# Substitutions in a minibinder against a Selenomonas DUF1266 protein

The target was a DUF1266 domain-containing protein from Selenomonas, possibly represented here by a single domain. Its site was a largely hydrophobic surface of helices and adjoining loops, with several charged residues.

Target sequence: MEVQIQQEICPPPDSLTFADVDSKLLRWIEAEQAIVKVVNGWDCHKDDVQKQRKGRCYLLEKHEAGSRPQLIDQIMSLGSLSPNSVWDMSKAIELATIGYLAGYLTLREALNVSVTAGQRIQKCTSSWENMGMAYLRYLKTFEGNFERLRASEAAFEQLRNSSDSPYKAVPFEMELKKTW

The binder was a 70-residue minibinder with two helices.

Starting sequence: MSKKEKKELKEILLQFLFLAFFVNFIGAVFDYIEDNADDDADLSDEEKTEKAVKKHNKFFKKAKKEVDDI

A model of the two together, with the target as the first chain:
């Protein structure tokens, strides 16, 4: 078992320098800084990191995931009970992402969950179109607000058809793998 | 940081962006429409959706540029 956390165990004093900080640890720190920079550009509370985190903690509470143990239980349940559901694997990715941003998961933990769930989605469906249709089909089974459902369908069509769409720039078959 | 380490970091960040933004695209667009409901009250549903999708695409392009510039 290779775990980044084992490399954070305090070694003998003479082995530690700034150059001896694991380059993998430095890479994770820089990845987190880049992600925070991107998320701050997207989040409507961009000037107040504490409000951003608090809002994400409240969102997790609504999913019965308002603590690290509860969040992990929810993710594991989705992965165990619904490993081939586009909807449930999408929810696992969402929980892992919000969990990282709320401080309940490390970036590595969120990526381990998200890459596994993403790989399962790639095996269950063959394209952005088929993935989106599967997601919308399941949403129809419980969404009672007809206008929200129509808006969701319209947003998917716009994302699929727009000449500026990231879905045209990023192939659905992008290789997902854990290199960490 | 070496070229190999930069490539690995970029791959990690691209996978995160792919998973975090693309999987939740409908939610992100819907949140934008709700946040702008008062200002966009005169827009049709199609116009609201088109505006929200353009905003989402702008954030993705900006995020990818930040990763590419590593």
């Amino acid at each position: 078992m290779e775990v980044q956390i084992q490399q954070e165990i305090c070694p003998p004093p003479d082995s530690l320098t700034f150059a001896d900080v694991d380059s993998k640890l430095l890479r994770w720190i820089e990845a987190e800084q880049a992600i925070v920079k991107v998320v701050n550009g997207w989040d409507c509370h961009k000037d107040d990191v504490q409000k951003q985190r608090k809002g994400r903690c409240y969102l997790l509470e609504k999913h019965e995931a308002g603590s690290r143990p509860q969040l992990i239980d929810q993710i594991m349940s989705l992965g165990s009970l619904s490993p081939n559901s586009v909807w449930d694997m999408s929810k696992a990715i969402e929980l892992a992402t919000i969990g990282y941003l709320a401080g309940y998961l490390t970036l590595r933990e969120a990526l381990n969950v998200s890459v596994t769930a993403g790989q399962r989605i790639q095996k269950c469906t063959s394209s952005w179109e088929n993935m989106g249709m599967a997601y919308l089909r399941y949403l129809k089974t419980f969404e009672g607000n007809f206008e929200r459902l129509r808006a969701s369908e319209a947003a998917f069509e716009q994302l699929r058809n727009s000449s500026d769409s990231p879905y045209k720039a990023v192939p659905f078959e992008m290789e997902l793998k854990k290199t960490w | 940081m070496s070229k190999k380490e930069k490539k690995e970091l970029k791959e990690i960040l691209l996978q995160f962006l792919f998973l975090a933004f693309f999987v939740n695209f409908i939610g992100a667009v819907f949140d934008y429409i709700e946040d702008n409901a008062d200002d966009d009250a005169d827009l049709s549903d199609e116009e609201k959706t088109e505006k929200a999708v353009k905003k989402h695409n702008k954030f993705f392009k900006k995020a990818k540029k930040e990763v590419d510039d590593i």

All structures and changes in binding were computed, with nothing measured at the bench. Each variant was built on the current lead, the best design up to that point, and compared with it. Substitutions were carried forward only when their variant became the lead.

## Binder side chains along both helices

Leu17Gly with Phe30Gln was predicted to be damaging. Binder position 17 lost a marginal contact with target Val38, while position 30 kept target Arg148 but lost Ala151. Reduced hydrophobic surface or a more flexible helix could have been responsible, but the two substitutions were not separated.

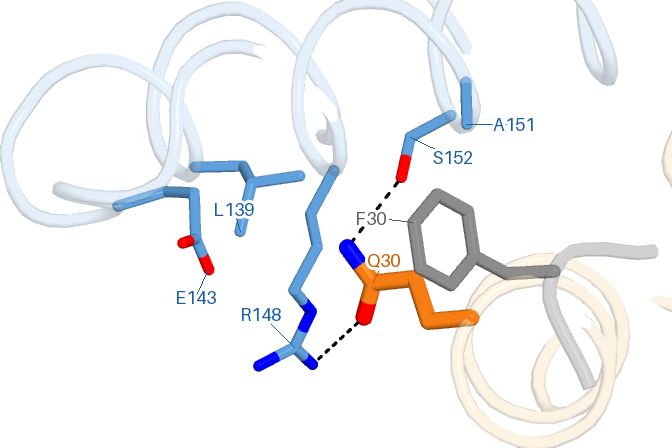
Phe30Gln is shown near target Arg148, Ala151 and Ser152, with the old side chain gray, the new one orange and target residues blue. Each close-up shows one of several predicted models, with close polar atoms joined by dashes; the description keeps to bonds found in a majority of the models.

Phe21Ile with Phe59Tyr left predicted affinity about the same. Binder Ile21 picked up target Pro166, and Tyr59 added target Lys37, Val38 and Gly41 to the existing Trp42 contact. The binder also shifted, and its Phe22 lost target Pro166 and Val170, so gains and losses may have cancelled.

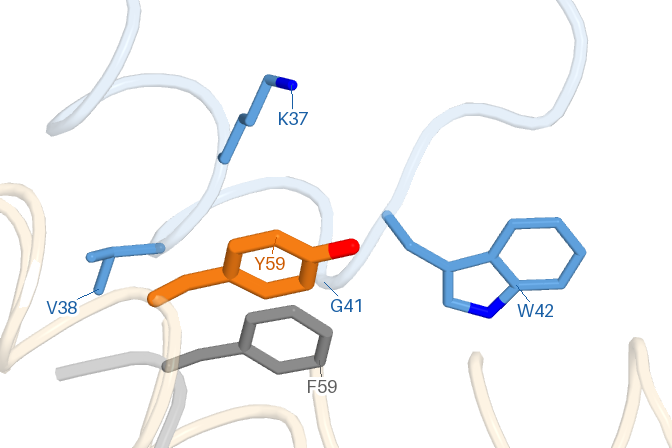
Phe59Tyr is shown with target Lys37, Val38, Gly41 and Trp42.

The variant combining Leu19Asp and Glu50Leu underperformed in silico. Binder Leu19 had rested against target Ile93, Ser114, Val115 and Leu176. Aspartate gave up most of that packing for hydrogen bonds to Ser114 and the Val115 backbone, while binder Leu50 settled against target Gln158. The cost of burying a charge among hydrophobic residues was a plausible cause.

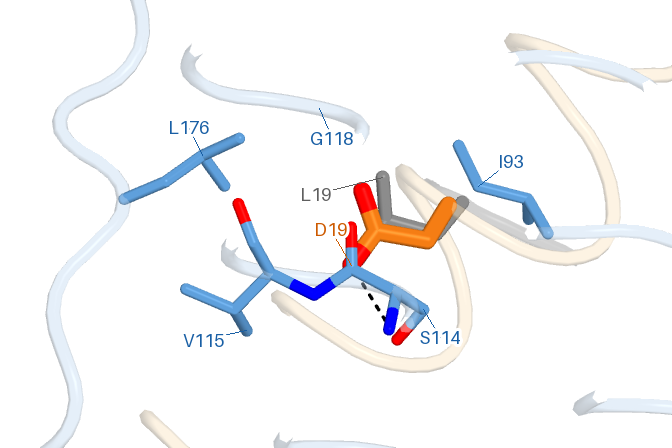
Leu19Asp is shown among target Ile93, Ser114, Val115 and Leu176.

## The target surface around Pro166 and Tyr135

With Phe22Gly alone, predicted affinity rose sharply, and this variant became the current lead. The phenylalanine, on the binder's first helix, had contacted target Trp128, Pro166, Tyr167 and Val170. Glycine instead made a backbone hydrogen bond to Tyr167, and binder Phe18, Phe21 and Val23 gained target Gln122, Pro166 and Ile121, respectively. Despite its own contacts, the rigid ring had probably kept its neighbors from seating well.

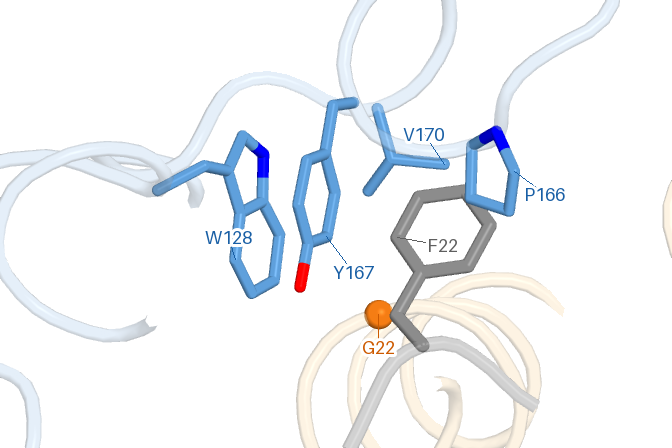
Phe22Gly is shown with target Trp128, Pro166, Tyr167 and Val170.

Phe60Trp, on the second helix, lowered predicted affinity. Tryptophan retained target Pro166, Ala169 and Val170 but lost Ser165, and the contacts just gained by binder Phe18, Phe21 and Val23 disappeared. The larger ring seemed to fit this loop less well, disturbing the first helix too.

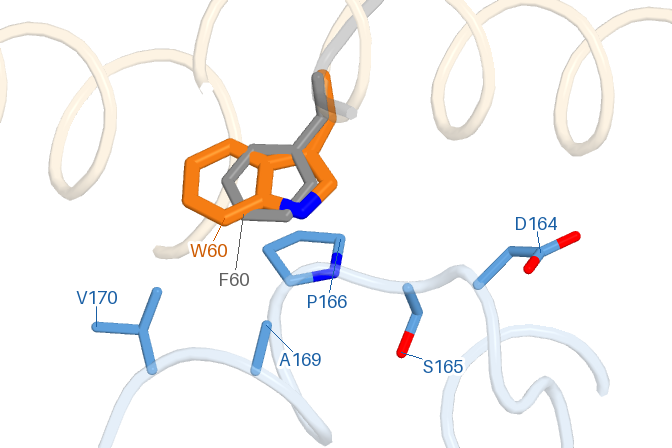
Phe60Trp is shown beside target Ser165, Pro166, Ala169 and Val170.

Ile26Arg together with Phe60Leu was predicted to be damaging. Binder Arg26 kept target Tyr135 and hydrogen-bonded to Ser152, but lost Phe156 and approached the positive charge of Arg148. Binder Leu60 held only target Pro166, and the binder moved in the site. Charge repulsion, thinner loop packing or both could have accounted for the decline.

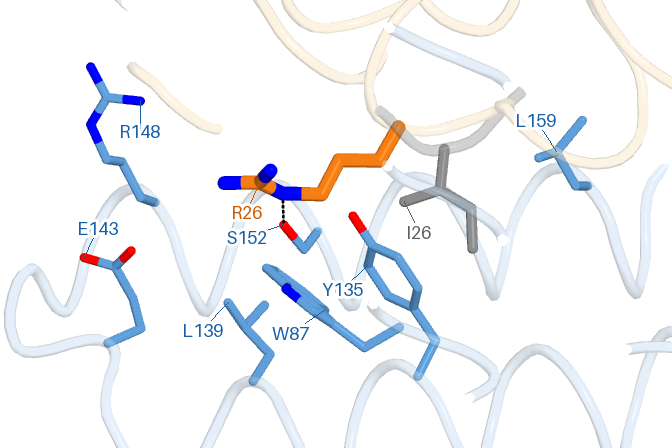
Ile26Arg is shown with target Tyr135, Arg148 and Ser152.

## The binder's first helix and its surroundings

Leu19Pro with Asp35Leu was predicted to be tolerated, without improving on the Phe22Gly lead. Binder Pro19 kept target Ile93 and Ser114 but lost Val115. Binder Leu35 reached target Gly55 and Leu59, where aspartate had lacked a stable partner. Proline usually strains a helix, and the added packing may have offset that cost.

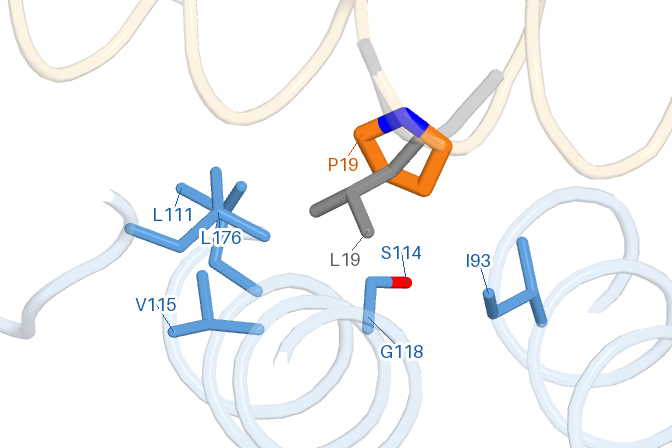
Leu19Pro is shown among target Ile93, Ser114 and Val115.

Gly22Glu performed on a par with the current lead in silico. Glutamate exchanged the backbone hydrogen bond to target Tyr167 for contacts with Trp128, Pro166 and Val170. Binder Phe18, Phe21 and Val23 lost their added packing, so neither those contacts nor glycine itself was essential. A flexible side chain apparently fitted where a rigid ring had been unfavorable.

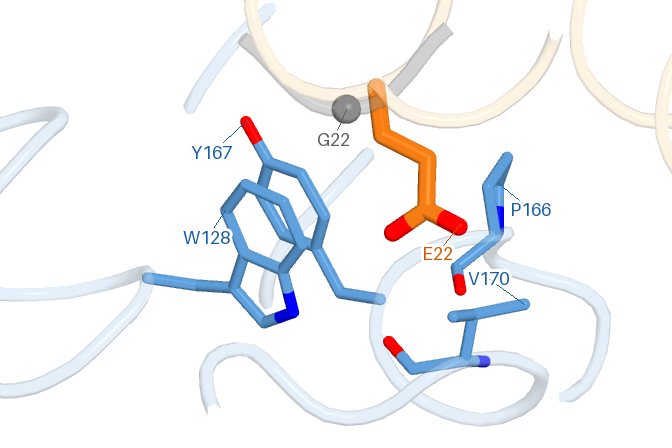
Gly22Glu is shown with target Trp128, Pro166, Tyr167 and Val170.

Leu14Val made little difference to predicted affinity. Valine sat against target Met174, which leucine had only grazed, suggesting that either aliphatic side chain was adequate there.

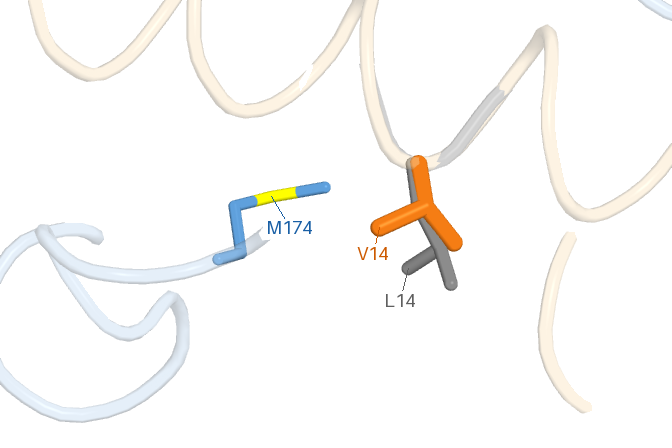
Leu14Val is shown next to target Met174.

Pairing Ile26Trp with Thr49His was neutral in silico. Binder Trp26 kept target Tyr135 and Phe156 and added Leu136, Ser152 and Ala155. On the second helix, binder His49 traded target Ala154 for Ala151. There was room for a large hydrophobic residue at position 26, but losing the salt bridge from binder Glu34 to target Arg148 may have offset any benefit.

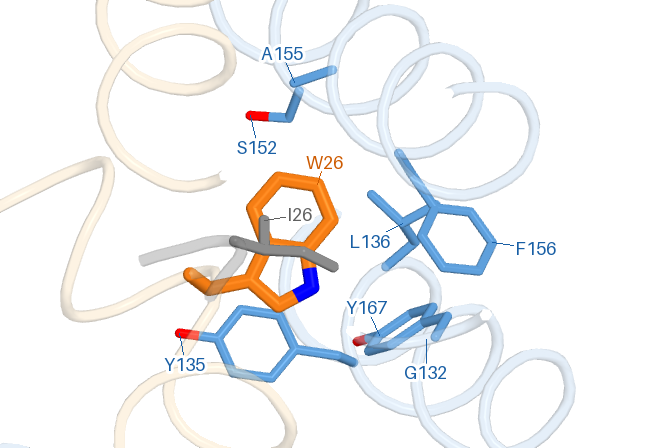
Ile26Trp is shown among target Tyr135, Leu136, Ser152, Ala155 and Phe156.

With Asp31Asn and Asp35Ser, predicted affinity held steady. Binder Asp31 had lain near the similarly charged target Glu94, whereas asparagine hydrogen-bonded to it and touched Leu59. Binder position 35 still had no lasting partner. The contacts did not explain why relieving the apparent repulsion brought no gain.

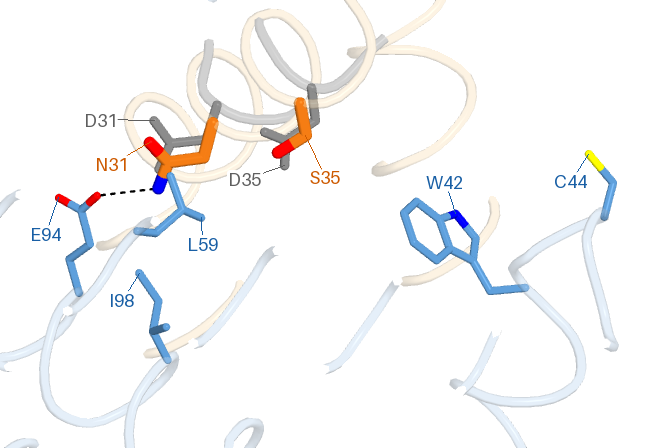
Asp31Asn and Asp35Ser are shown with target Trp42, Leu59 and Glu94.

## The target surfaces near Trp42 and Phe172

Phe30Val with Phe59Lys outperformed the current lead in silico, and both were carried forward alongside Phe22Gly. Binder Phe30 had touched only target Arg148 in that lead, while valine also reached Ala151 and Ser152. Binder position 59 lost target Gly41 and had no consistent partner in this model. A snugger valine or a lysine better suited to solvent could have helped, but neither was tested alone.

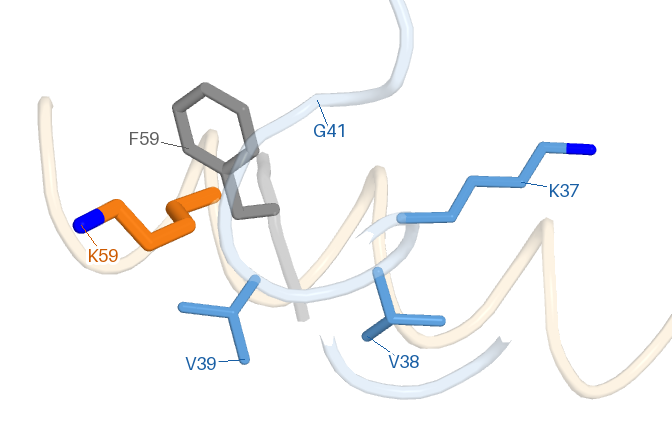
Phe59Lys is shown near target Lys37, Val38, Val39 and Gly41.

Phe18Tyr plus Val67Phe was predicted to be tolerated, with no clear advantage. Binder Tyr18 preserved packing against target Trp128, Val170, Phe172, Met174 and Leu176, and hydrogen-bonded to Gln122 and the Phe172 backbone. Binder Phe67 newly reached target Ala34, Ile35 and Val38. Meanwhile binder Phe16 lost target Val39 and Thr97, perhaps balancing those additions.

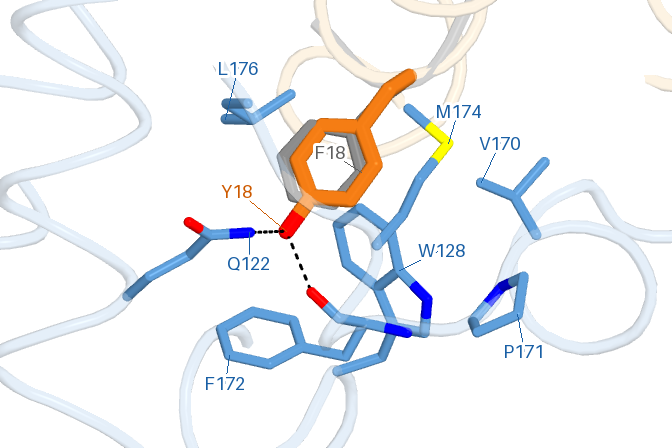
Phe18Tyr is shown among target Gln122, Trp128, Phe172, Met174 and Leu176.

Ala20Lys with Glu66Phe was predicted to be advantageous, and both joined the current lead. Binder position 20 merely swapped a glancing contact with target Thr97 for one with Val39. Binder position 66 gave up a salt bridge to target Lys37 and lay against Ala34 and Trp42, while binder Lys62 also met that tryptophan. Aromatic packing was a plausible source of the gain, although Lys20 could have contributed.

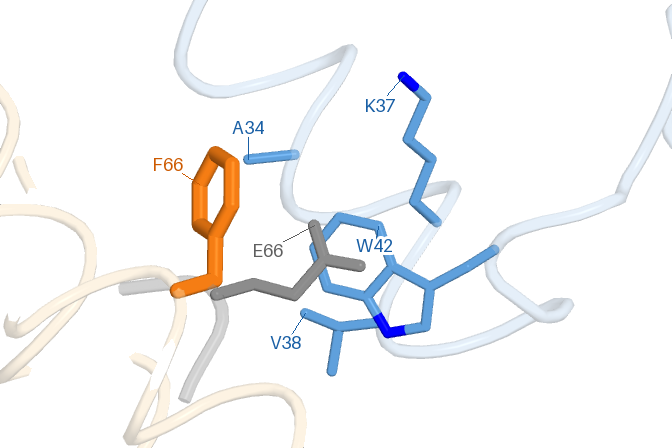
Glu66Phe is shown with target Ala34, Lys37, Val38 and Trp42.

Lys62Leu left predicted affinity essentially unchanged. Leucine lost the lysine's contact with target Trp42 and made no replacement, suggesting that this contact mattered little.

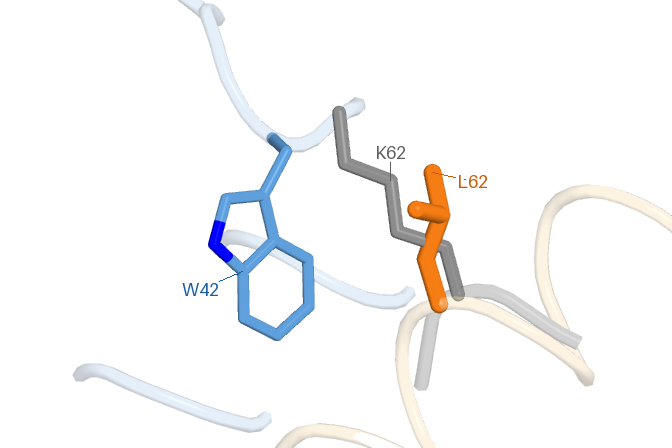
Lys62Leu is shown beside target Trp42.

## The target helices and the Asp164 loop

Predicted affinity fell with Asn24Val and Asp45Gln. Binder Val24 still lay against target Ile93 and Glu94, but could not reproduce asparagine's hydrogen bonds to the backbone of Ser90 and Glu94. Binder Gln45 lost the aspartate's salt bridge to target Arg150 and only brushed Glu147 and Ala151. Either loss of polar pairing could have explained the result.

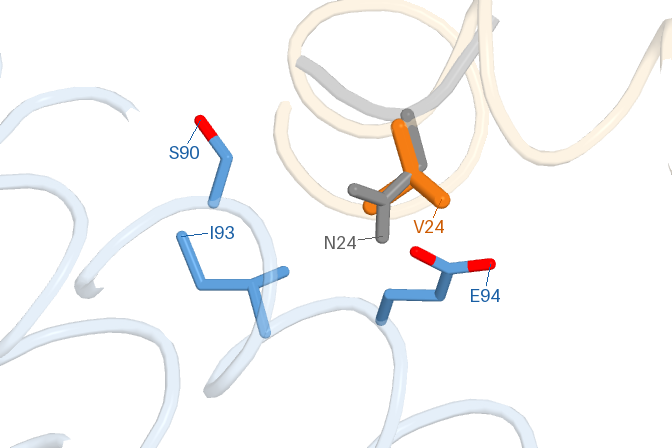
Asn24Val is shown with target Ser90, Ile93 and Glu94.

Ile26Val combined with Phe60Trp underperformed the current lead in silico. The shorter binder Val26 kept target Tyr135 and Ser152 but no longer reached Phe156. Binder Trp60 retained the same loop partners, while binder Val23 lost target Ile121 and binder Phe25 lost target Pro166. Since Phe60Trp had been unfavorable alone, valine was not necessarily at fault.

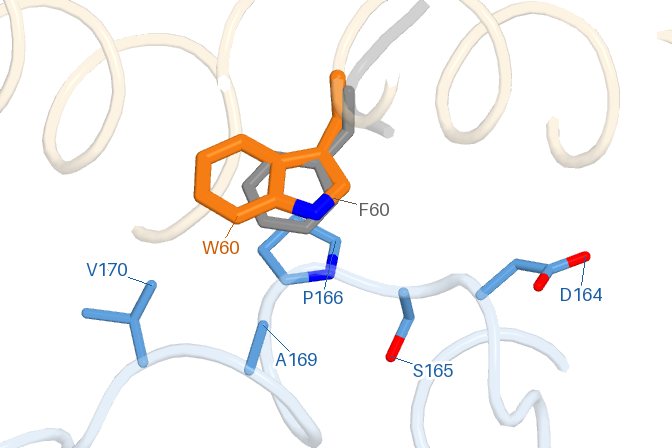
Phe60Trp is shown against target Pro166, Ala169 and Val170.

Asn57Leu was predicted to be neutral. Both side chains only skimmed target Ser162, Asp164, Ser165 and Pro166, consistent with a peripheral position that had little preference between them.

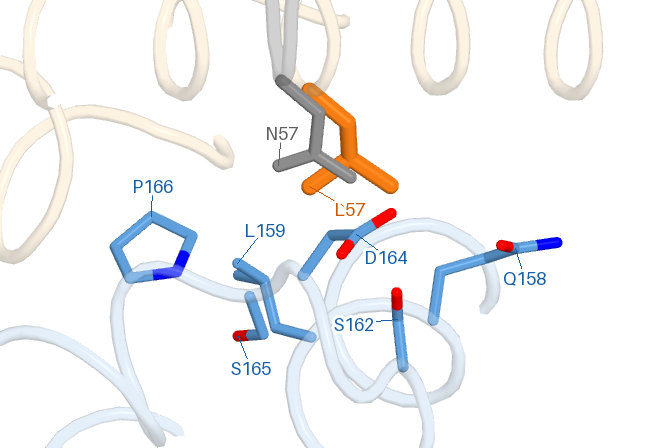
Asn57Leu is shown near target Ser162, Asp164, Ser165 and Pro166.

## The interface as a whole

The best design overall carried Ala20Lys, Phe22Gly, Phe30Val, Phe59Lys and Glu66Phe. It far outperformed the starting design in silico, and its interface was predicted with confidence.

Final sequence: MSKKEKKELKEILLQFLFLKFGVNFIGAVVDYIEDNADDDADLSDEEKTEKAVKKHNKKFKKAKKFVDDI

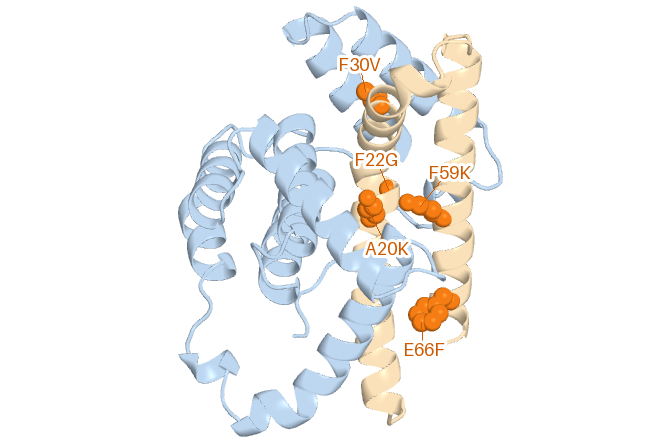
The whole final complex is shown with the target pale blue, the binder pale orange and side chains that differ from the start as orange spheres.

The predictions favored a largely hydrophobic face along the binder's first helix. Binder Ile12, Leu13 and Phe16 covered the target helix from Arg27 to Val39. An aromatic residue at binder position 18 met target Trp128 and the Phe172 loop, while nonpolar residues at 19 and 23 met target Ile93. Isoleucine or tryptophan at binder position 26 reached target Tyr135 and Phe156. The clearest preference was at position 22, where glycine was far ahead of phenylalanine and glutamate did about as well as glycine.

On the second helix, the predictions favored Phe60 against the target's Pro166 loop. Binder Val30 with Lys59, and Lys20 with Phe66, were favored as pairs. The models also supported keeping binder Asn24, which bonded to the target backbone, together with Asp45, which paired with target Arg150.

The choices to avoid in the binder, by these predictions, were phenylalanine at 22 and tryptophan at 60. Paired substitutions argued less directly against aspartate at 19, arginine at 26, leucine at 60, and glycine at 17 with glutamine at 30. Extra contacts alone often left predicted affinity unchanged, and the largest gain came from removing a side chain.